The binder covered a largely helical surface of a bacterial DUF47 domain-containing protein. Leucines, isoleucines, a methionine and aromatic side chains formed a hydrophobic patch there, with glutamates and lysines around its rim.

Target sequence: MEEKSTEKISQVISSTAQKIGETLSQLAQKIGKETGKLARIASLKAEIFKLQNDKKSKLEELGEKLLKLYKENALAVVNMESFKDTIDSILSLEKEIEAKNVEIKKIQEEEKMTDEEISQIPMG

Starting binder, a three-helix minibinder of 63 residues: MSLAEIFSEAIRAFIRRLRRRMRDGSAEDQSEAAEDIAFLRRLLRRFRRARGGGDDEELIIIF

Co-folded model of the target and the binder:
Amino acid sequence: MEEKSTEKISQVISSTAQKIGETLSQLAQKIGKETGKLARIASLKAEIFKLQNDKKSKLEELGEKLLKLYKENALAVVNMESFKDTIDSILSLEKEIEAKNVEIKKIQEEEKMTDEEISQIPMG
Amino acid sequence: MSLAEIFSEAIRAFIRRLRRRMRDGSAEDQSEAAEDIAFLRRLLRRFRRARGGGDDEELIIIF
């Protein structure tokens, strides 16, 4: 069993979170902004990354379904109910990603941050 | 996003997954993945024609 591996993973996660916090504090001091605003952007970037990976997985799933139907010579029709749930998931994920990017832009405009400053914020 | 765009992205996403399998797979896996990619590329060309002929620069396809 992997109790030892579980403890090591927890220690790595805790150390990574501490380093992200230190980086955010140093960056906030360097550019003269509140650490809380940078922390929100870091969180949004992490959420976007997860949502993008979820979207990628759903796109891969859809592509696999298309291949199987094409091989079965069943796919001549563009719109099929068997794809609906996967397509709806992709559209929902895209909408969530856009909303979070809009929030990052709103914070950037309110704080008068440059694109370079935004790009320096790590995922966290 | 249109259905054609969604399906084109899905095809490209699955091709990328198949190319990862080719890098790490056995000779049998590589042959199977190559056949699947060939099918997917034919399907992708059908969606290009349906959209009225936009170029997907193959920076997208070389994955």

All structures and outcomes described here were computed, and none was measured. Each trial applied several binder mutations to the parent sequence, meaning the best design up to that point.

Trial 1 combined Ile6→Thr and Leu43→Val. Ile6, in the binder's first helix, had rested on target Ile87 and Leu91, while Leu43, in the second, had no consistent partner. The variant came out far behind in the prediction. No binding mode could be modelled reliably, but a smaller, more polar side chain at position 6 plausibly covered the hydrophobic patch less well.

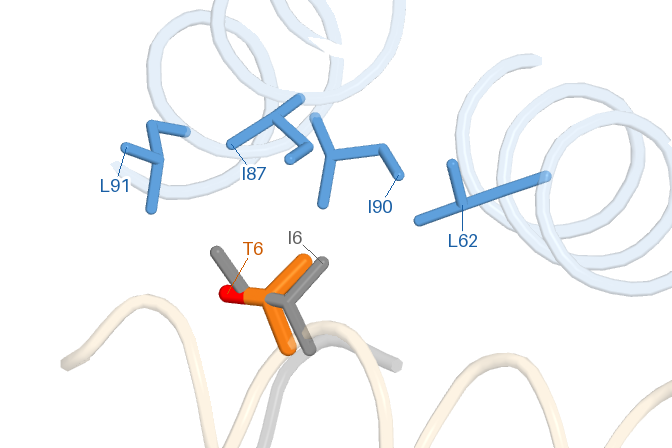
Ile6→Thr, with the old side chain in gray, the new one in orange, and target Leu62, Ile87, Ile90 and Leu91 in blue. Dashes in these pictures mark polar contacts in a single prediction; the description keeps to bonds found in a majority of the models.

Trial 2 altered the first helix with Phe7→Tyr, Ala10→Asn and Phe14→Trp. Phe7 had nestled among target Leu62, Leu66, Phe83 and Ile87, Ala10 against target Leu59 and Leu62, and Phe14 over target Gly63 and Glu64. The set was predicted to be strongly deleterious, and the binder could not be placed with confidence. Each mutation added bulk and a polar group, so any could have spoiled the fit.

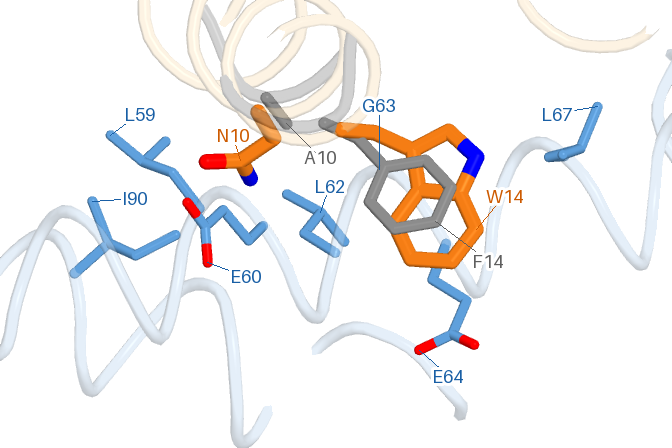
Phe14→Trp and Ala10→Asn, overlaid on the parent's pose, near target Leu59, Leu62, Gly63 and Glu64.

Trial 3 introduced Ala10→Gly, Arg42→Ile and Ile62→Leu. Ala10 had contacted target Leu59 and Leu62, Arg42 had grazed target Tyr70, and Ile62, in the binder's third helix, had no lasting contact. The variant was superior by the score and became the parent sequence. Gly10 and Ile42 made only faint contact and binder Leu62 no regular contact, but binder Leu43 now met target Tyr70, and Phe47 met target Leu66. Removing the methyl group may have let the helices settle closer, although its effect was not isolated.

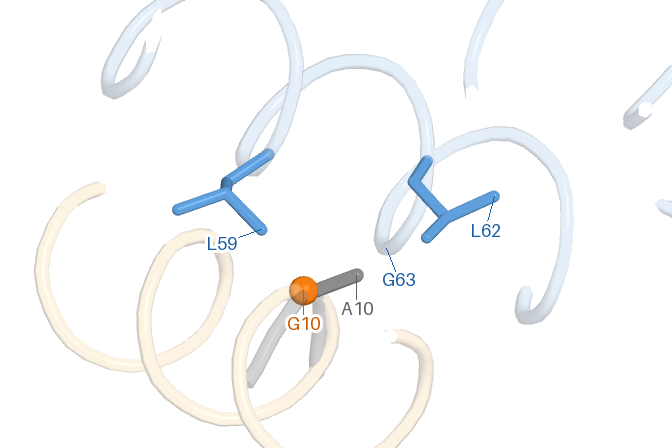
Ala10→Gly opposite target Leu59, Leu62 and Gly63.

Trial 4 tested Phe14→Gln, Leu40→Ile and Phe63→Gln. Phe14 had covered target Gly63 and Glu64, Leu40 target Leu67, and the terminal Phe63 target Leu66 and Leu75. Together the mutations were expected to reduce affinity greatly. Gln14 kept the same neighbours, but Ile40 and Gln63 scarcely reached the target, and binder Phe39 and Phe47 lost target Leu67 and Leu66, respectively. The lost hydrophobic packing probably outweighed a new salt bridge from binder Arg17 to target Glu64.

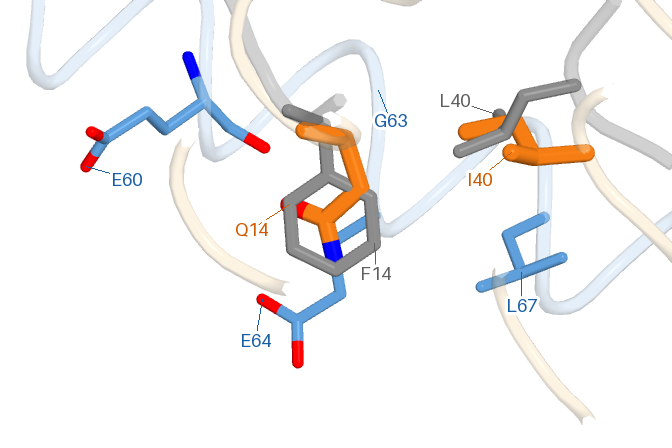
Phe14→Gln and Leu40→Ile with target Glu60, Gly63, Glu64 and Leu67.

Trial 5 brought Arg17→Lys, Glu57→Leu and Phe63→Ser. Arg17 had leaned on target Glu60 and Phe63 on target Leu66 and Leu75, while Glu57, in the third helix, had no stable partner. This combination came out ahead in the prediction and was carried forward. Lys17 stayed on target Glu60, Ser63 disengaged, and binder Ile61 took over target Leu75. Leu57 reached target Val78, Met80 and Phe83, and this added nonpolar contact was a likely source of the gain.

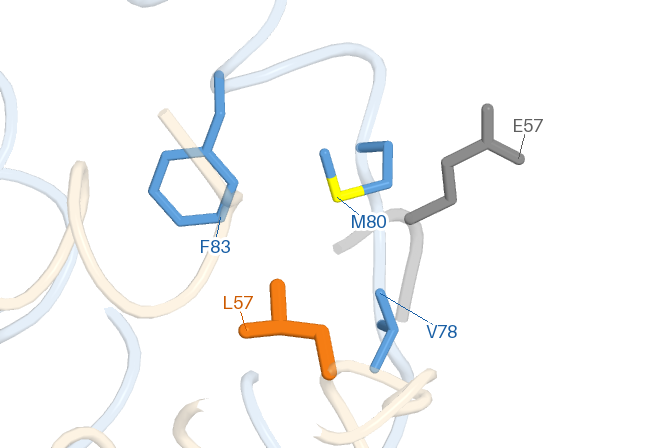
Glu57→Leu near target Val78, Met80 and Phe83, with the old binder overlaid on the new pose.

Trial 6 combined Gly10→Arg, Phe47→Val and Ile61→Val. Gly10 had brushed target Leu59 and Gly63, while Phe47 and Ile61 had covered target Leu66 and Leu75, respectively. The result was far inferior by the score, with no dependable model of the complex. Arginine probably lacked room, and the shorter valines may also have given up packing.

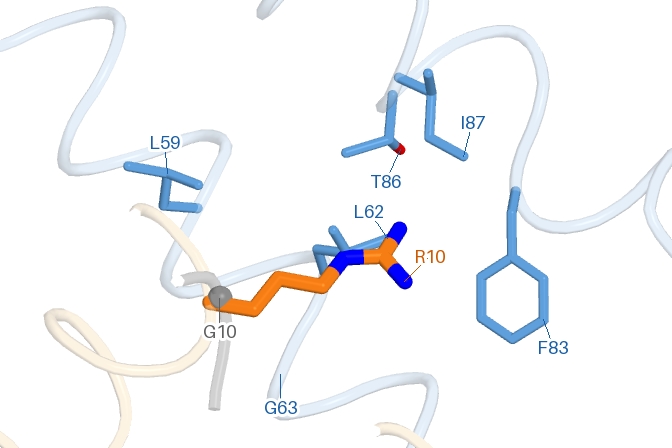
Gly10→Arg, overlaid on the parent's pose, amid target Leu59, Leu62, Gly63 and Ile87.

Trial 7 paired Phe14→Thr with Phe39→Leu. Phe14 had spanned target Glu60, Gly63 and Glu64, and Phe39 target Leu67, Tyr70 and Lys71. The pair was predicted to be beneficial and entered the parent sequence. Leu39 kept the ring's partners, while Thr14 sat on target Gly63 and hydrogen-bonded to the backbone of target Glu60. Binder Lys17 gained a salt bridge to target Glu64, and Leu3 reached target Ile87. A glycine leaves the nearby backbone exposed, which may have suited a short hydroxyl side chain.

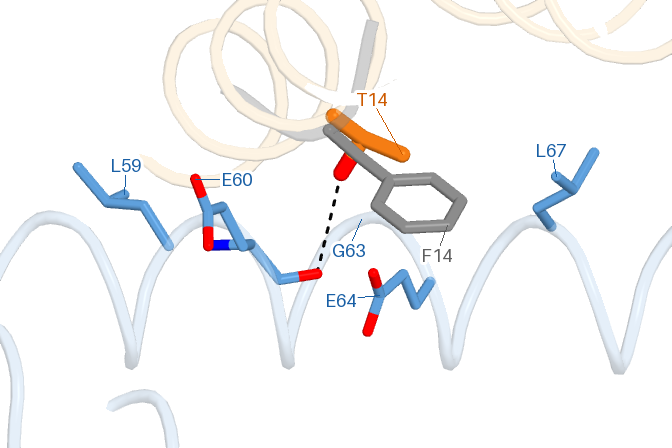
Phe14→Thr facing target Glu60, Gly63 and Glu64.

Trial 8 made Gly10→Val and Ala13→Glu. Gly10 had lightly touched target Leu59 and Gly63, and Ala13 had sat against target Leu59 and Glu60. A large reduction in affinity was expected. Val10 pressed on target Leu59 and Leu62, but binder Leu3 and Ile6 lost target Ile87, and the Thr14 hydrogen bond vanished. Valine may have wedged the helices apart, while Glu13 was probably repelled by nearby target Glu60.

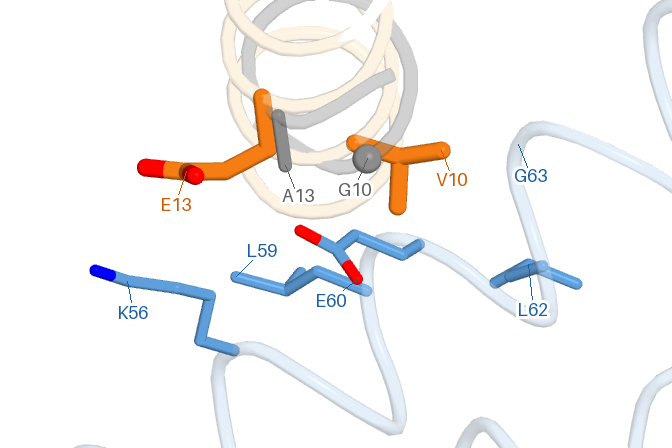
Ala13→Glu and Gly10→Val beside target Lys56, Leu59, Glu60 and Leu62.

Trial 9 tested Ile6→Leu, Leu18→Tyr and Ile61→Arg. Ile6 had contacted target Ile87 and Leu91, Ile61 target Leu75, and Leu18 nothing consistently. The set was predicted to be neutral and was not retained. Leu6 lay on target Ile87 and Ile90, Tyr18 hydrogen-bonded to target Glu64, and Arg61 only skimmed target Val78. Gains and losses may have cancelled.

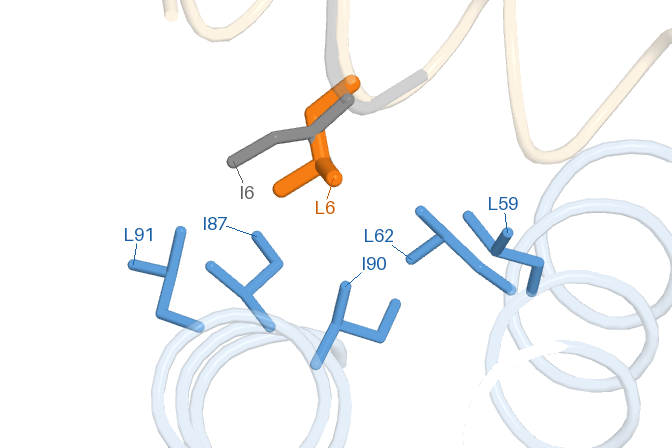
Ile6→Leu among target Ile87, Ile90 and Leu91.

Trial 10 joined Ile6→Leu to Glu9→Met. Ile6 had rested on target Ile87 and Leu91, and Glu9 on target Leu59. The variant came out about level in the prediction, so the parent sequence stood. Leu6 again exchanged target Leu91 for Ile90, and Met9 kept target Leu59, suggesting that this contact did not need a charge.

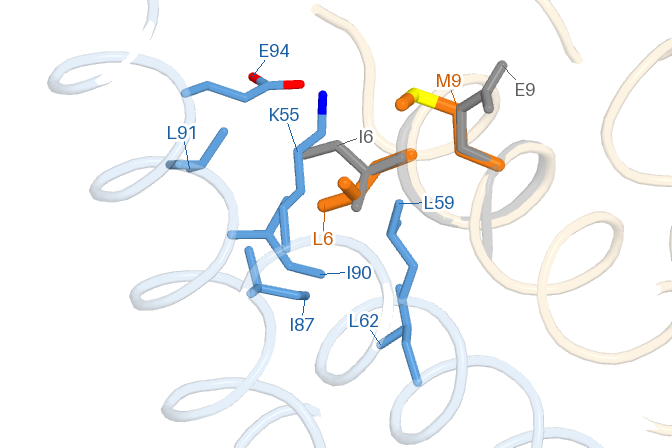
Ile6→Leu and Glu9→Met with target Leu59, Ile87, Ile90 and Leu91.

Trial 11 comprised Met1→Ser, Glu9→Met and Thr14→Phe. Met1 had touched target Glu94, Glu9 target Leu59, and Thr14 the target's Gly63 and Glu60 backbone. Affinity was expected to change little, and the mutations were not kept. Ser1 made only slight contact, Met9 stayed on target Leu59, and Phe14 covered target Gly63 and Glu64. Ring packing may have offset the lost hydrogen bond and Lys17 salt bridge, which cautions against crediting threonine alone for trial 7.

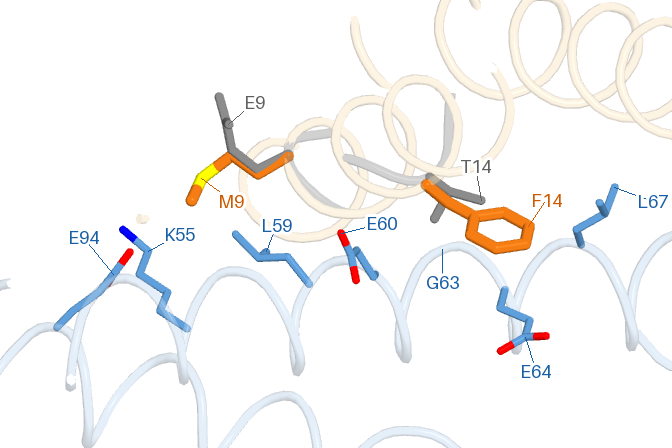
Thr14→Phe and Glu9→Met near target Leu59, Glu60, Gly63 and Glu64.

Trial 12 combined Ile6→Leu, Gly25→Ala in a loop, and Ala33→Leu in the second helix. Only Ile6 had regular partners, target Ile87 and Leu91. The variant was equivalent by the score, leaving the parent sequence unchanged. Ala25 and Leu33 stayed off the interface, and Leu6, on target Ile87 and Ile90, again seemed an adequate substitute.

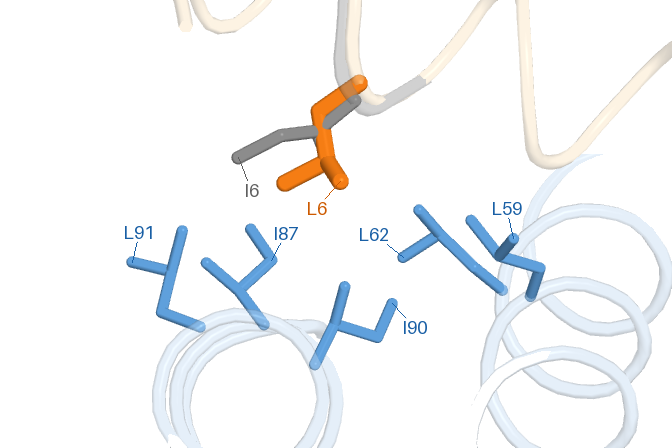
Ile6→Leu with target Leu59, Leu62, Ile87, Ile90 and Leu91.

Trial 13 introduced Leu3→Pro, Ile6→Leu and Thr14→Gln. Leu3 had lain on target Met80 and Ile87, Ile6 on target Ile87 and Leu91, and Thr14 had bonded to the target's Glu60 backbone. The design came out behind in the prediction. Pro3 lost contact, and Gln14 lay over target Gly63 and Glu64 without the hydrogen bond or the neighbouring Lys17 salt bridge. Since Leu6 had been tolerated, the proline, the glutamine or both were probably responsible.

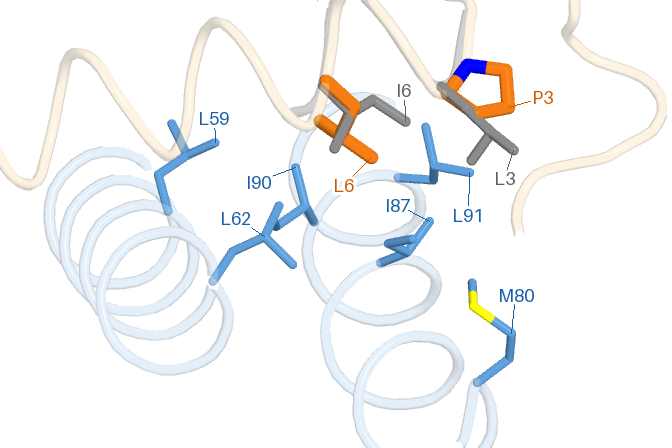
Ile6→Leu and Leu3→Pro beside target Met80, Ile87, Ile90 and Leu91.

Trial 14 revisited Leu18→Tyr and Ile61→Arg. Leu18 had lacked a fixed partner, and Ile61 had covered target Leu75. The prediction was neutral, and neither was adopted. Tyr18 hydrogen-bonded to target Glu64 and touched target Leu67, while Arg61 only grazed target Ala76. New contacts from binder Ile60 and Leu62 to target Val78 and Tyr70, respectively, may have helped compensate.

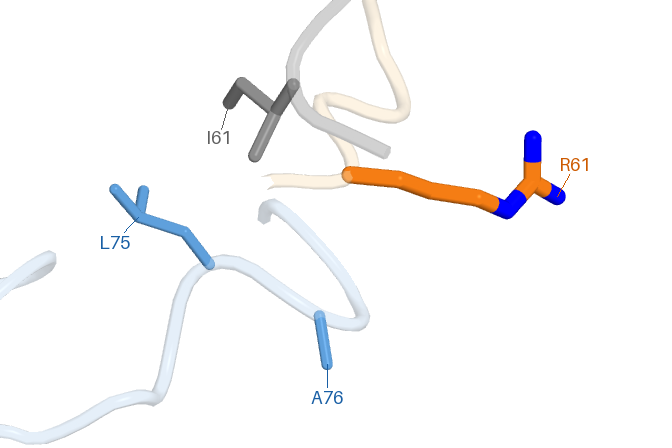
Ile61→Arg next to target Leu75 and Ala76.

Trial 15 tested Phe7→Arg, Leu43→Val and Leu57→Phe. Phe7 had sat among target Leu62, Leu66, Phe83 and Ile87, Leu43 on target Leu66 and Tyr70, and Leu57 on target Met80 and Phe83. The set was predicted to be deleterious. Arg7 kept only glancing contacts, Val43 lost target Leu66, and Phe57 shifted to target Met80, Lys84 and Ile87. Replacing an aromatic ring with a charge in the hydrophobic centre was a likely cost.

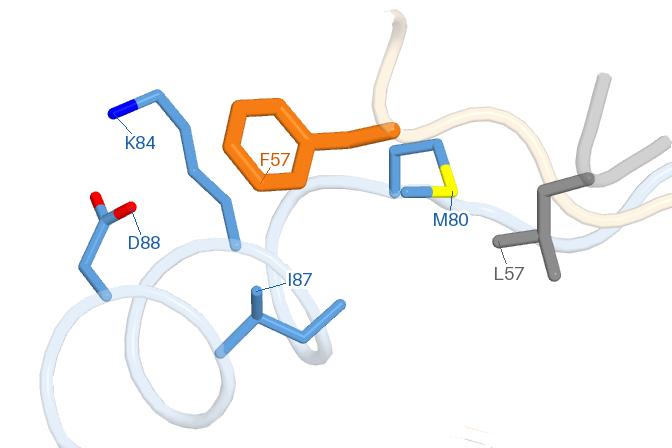
Leu57→Phe near target Met80, Lys84 and Ile87, with the old binder overlaid on the new pose.

Trial 16 made Asp36→Leu, Arg46→Lys and Leu57→Asp. Asp36 had touched target Leu67 and formed a salt bridge with target Lys71, Arg46 had brushed target Tyr70, and Leu57 had covered target Met80 and Phe83. The variant was inferior by the score. Leu36 kept both neighbours but could not pair charges, Lys46 remained marginal, and Asp57 hardly reached target Met80. Losing either the salt bridge or the nonpolar packing could explain the decline.

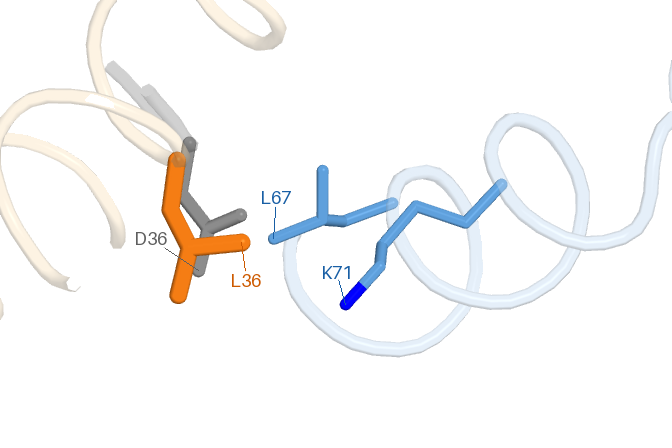
Asp36→Leu opposite target Leu67 and Lys71.

Trial 17 paired Gly10→Tyr with Glu58→Trp. Both old residues had made only light contact, Gly10 with target Leu59 and Gly63, and Glu58 with target Val78. The design fell far behind in the prediction and yielded no trustworthy binding mode. As with other large residues at position 10, crowding against the target helix seemed the likeliest cause.

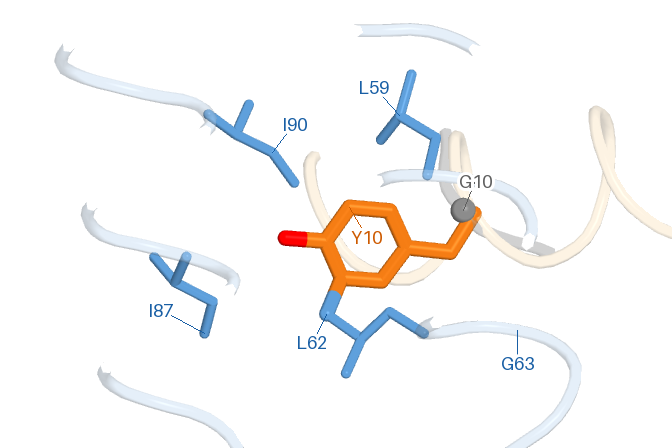
Gly10→Tyr with target Leu59, Leu62, Gly63, Ile87 and Ile90.

Trial 18 combined Leu40→Lys, Leu43→Thr and Ile61→Val. Leu40 had contacted target Leu67, Leu43 target Leu66 and Tyr70, and Ile61 target Leu75. These mutations were expected to reduce affinity sharply. The binder's placement became uncertain, plausibly because charged and polar groups interrupted the hydrophobic face of its second helix.

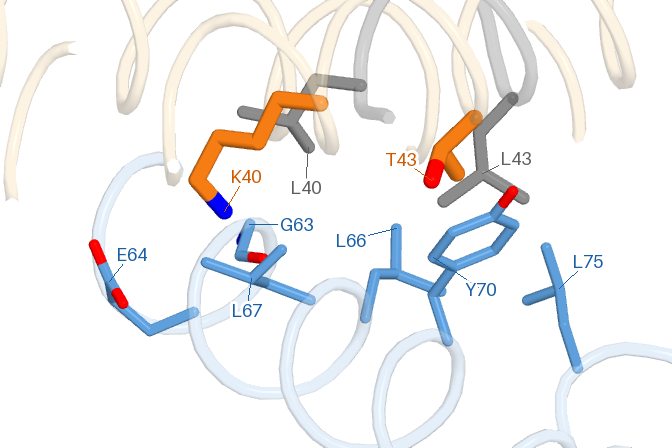
Leu40→Lys and Leu43→Thr near target Leu66, Leu67 and Tyr70.

Trial 19 tested Arg20→Glu and Leu39→Asn. Arg20 had formed a salt bridge with target Glu60 while lying near the like-charged target Lys56, and Leu39 had touched target Leu67, Tyr70 and Lys71. The pair was predicted to be neutral and was not kept. Glu20 left the interface and Asn39 retained only target Tyr70. Removing an attraction and a repulsion together may have balanced out, but the contacts did not clearly explain the tolerance at position 39.

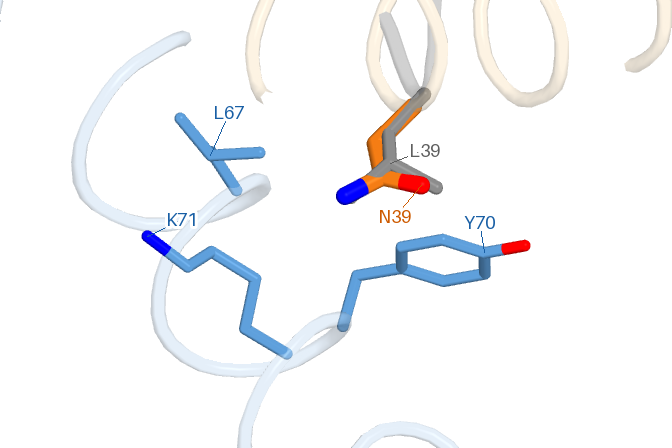
Leu39→Asn beside target Leu67, Tyr70 and Lys71.

The best design overall came from trial 7 and was far superior to the start by the score. It carried Ala10→Gly, Phe14→Thr, Arg17→Lys, Phe39→Leu, Arg42→Ile, Glu57→Leu, Ile62→Leu and Phe63→Ser, and its interface was modelled with confidence.

Final sequence: MSLAEIFSEGIRATIRKLRRRMRDGSAEDQSEAAEDIALLRILLRRFRRARGGGDDLELIILS

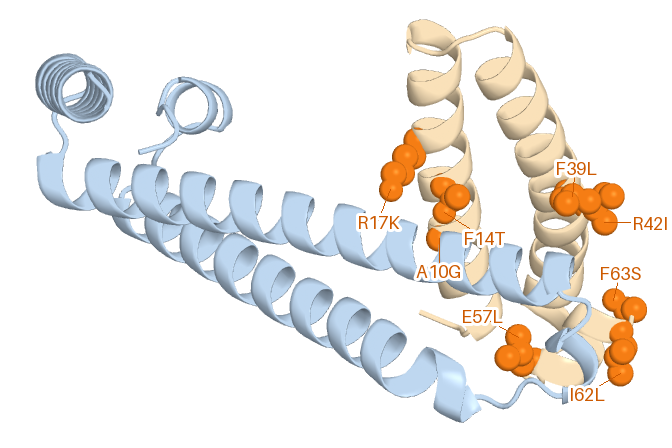
The whole final complex, with the target in pale blue, the binder in pale orange, and side chains that differ from the start as orange spheres.

Against this target, the predictions favored a hydrophobic face built from all three binder helices. Leu3, isoleucine or leucine at position 6, Phe7 and Leu57 covered the region around target Met80, Phe83 and Ile87. Binder Leu40, Leu43 and Phe47 covered target Leu66, Leu67 and Tyr70. Position 10 appeared to need a tiny residue: glycine was in the best design, and every variant with something larger than alanine fared far worse, though always alongside other mutations.

At the rim, the favored design set binder Lys17 against target Glu64 and Asp36 against target Lys71. Binder position 14 accepted threonine or phenylalanine, and positions 1, 9, 18, 20, 39 and 61 allowed some change. The predictions argued against bulk at position 10, an acidic residue at position 13 beside target Glu60, and polar or charged replacements at binder positions 6, 7, 40, 43 and 57.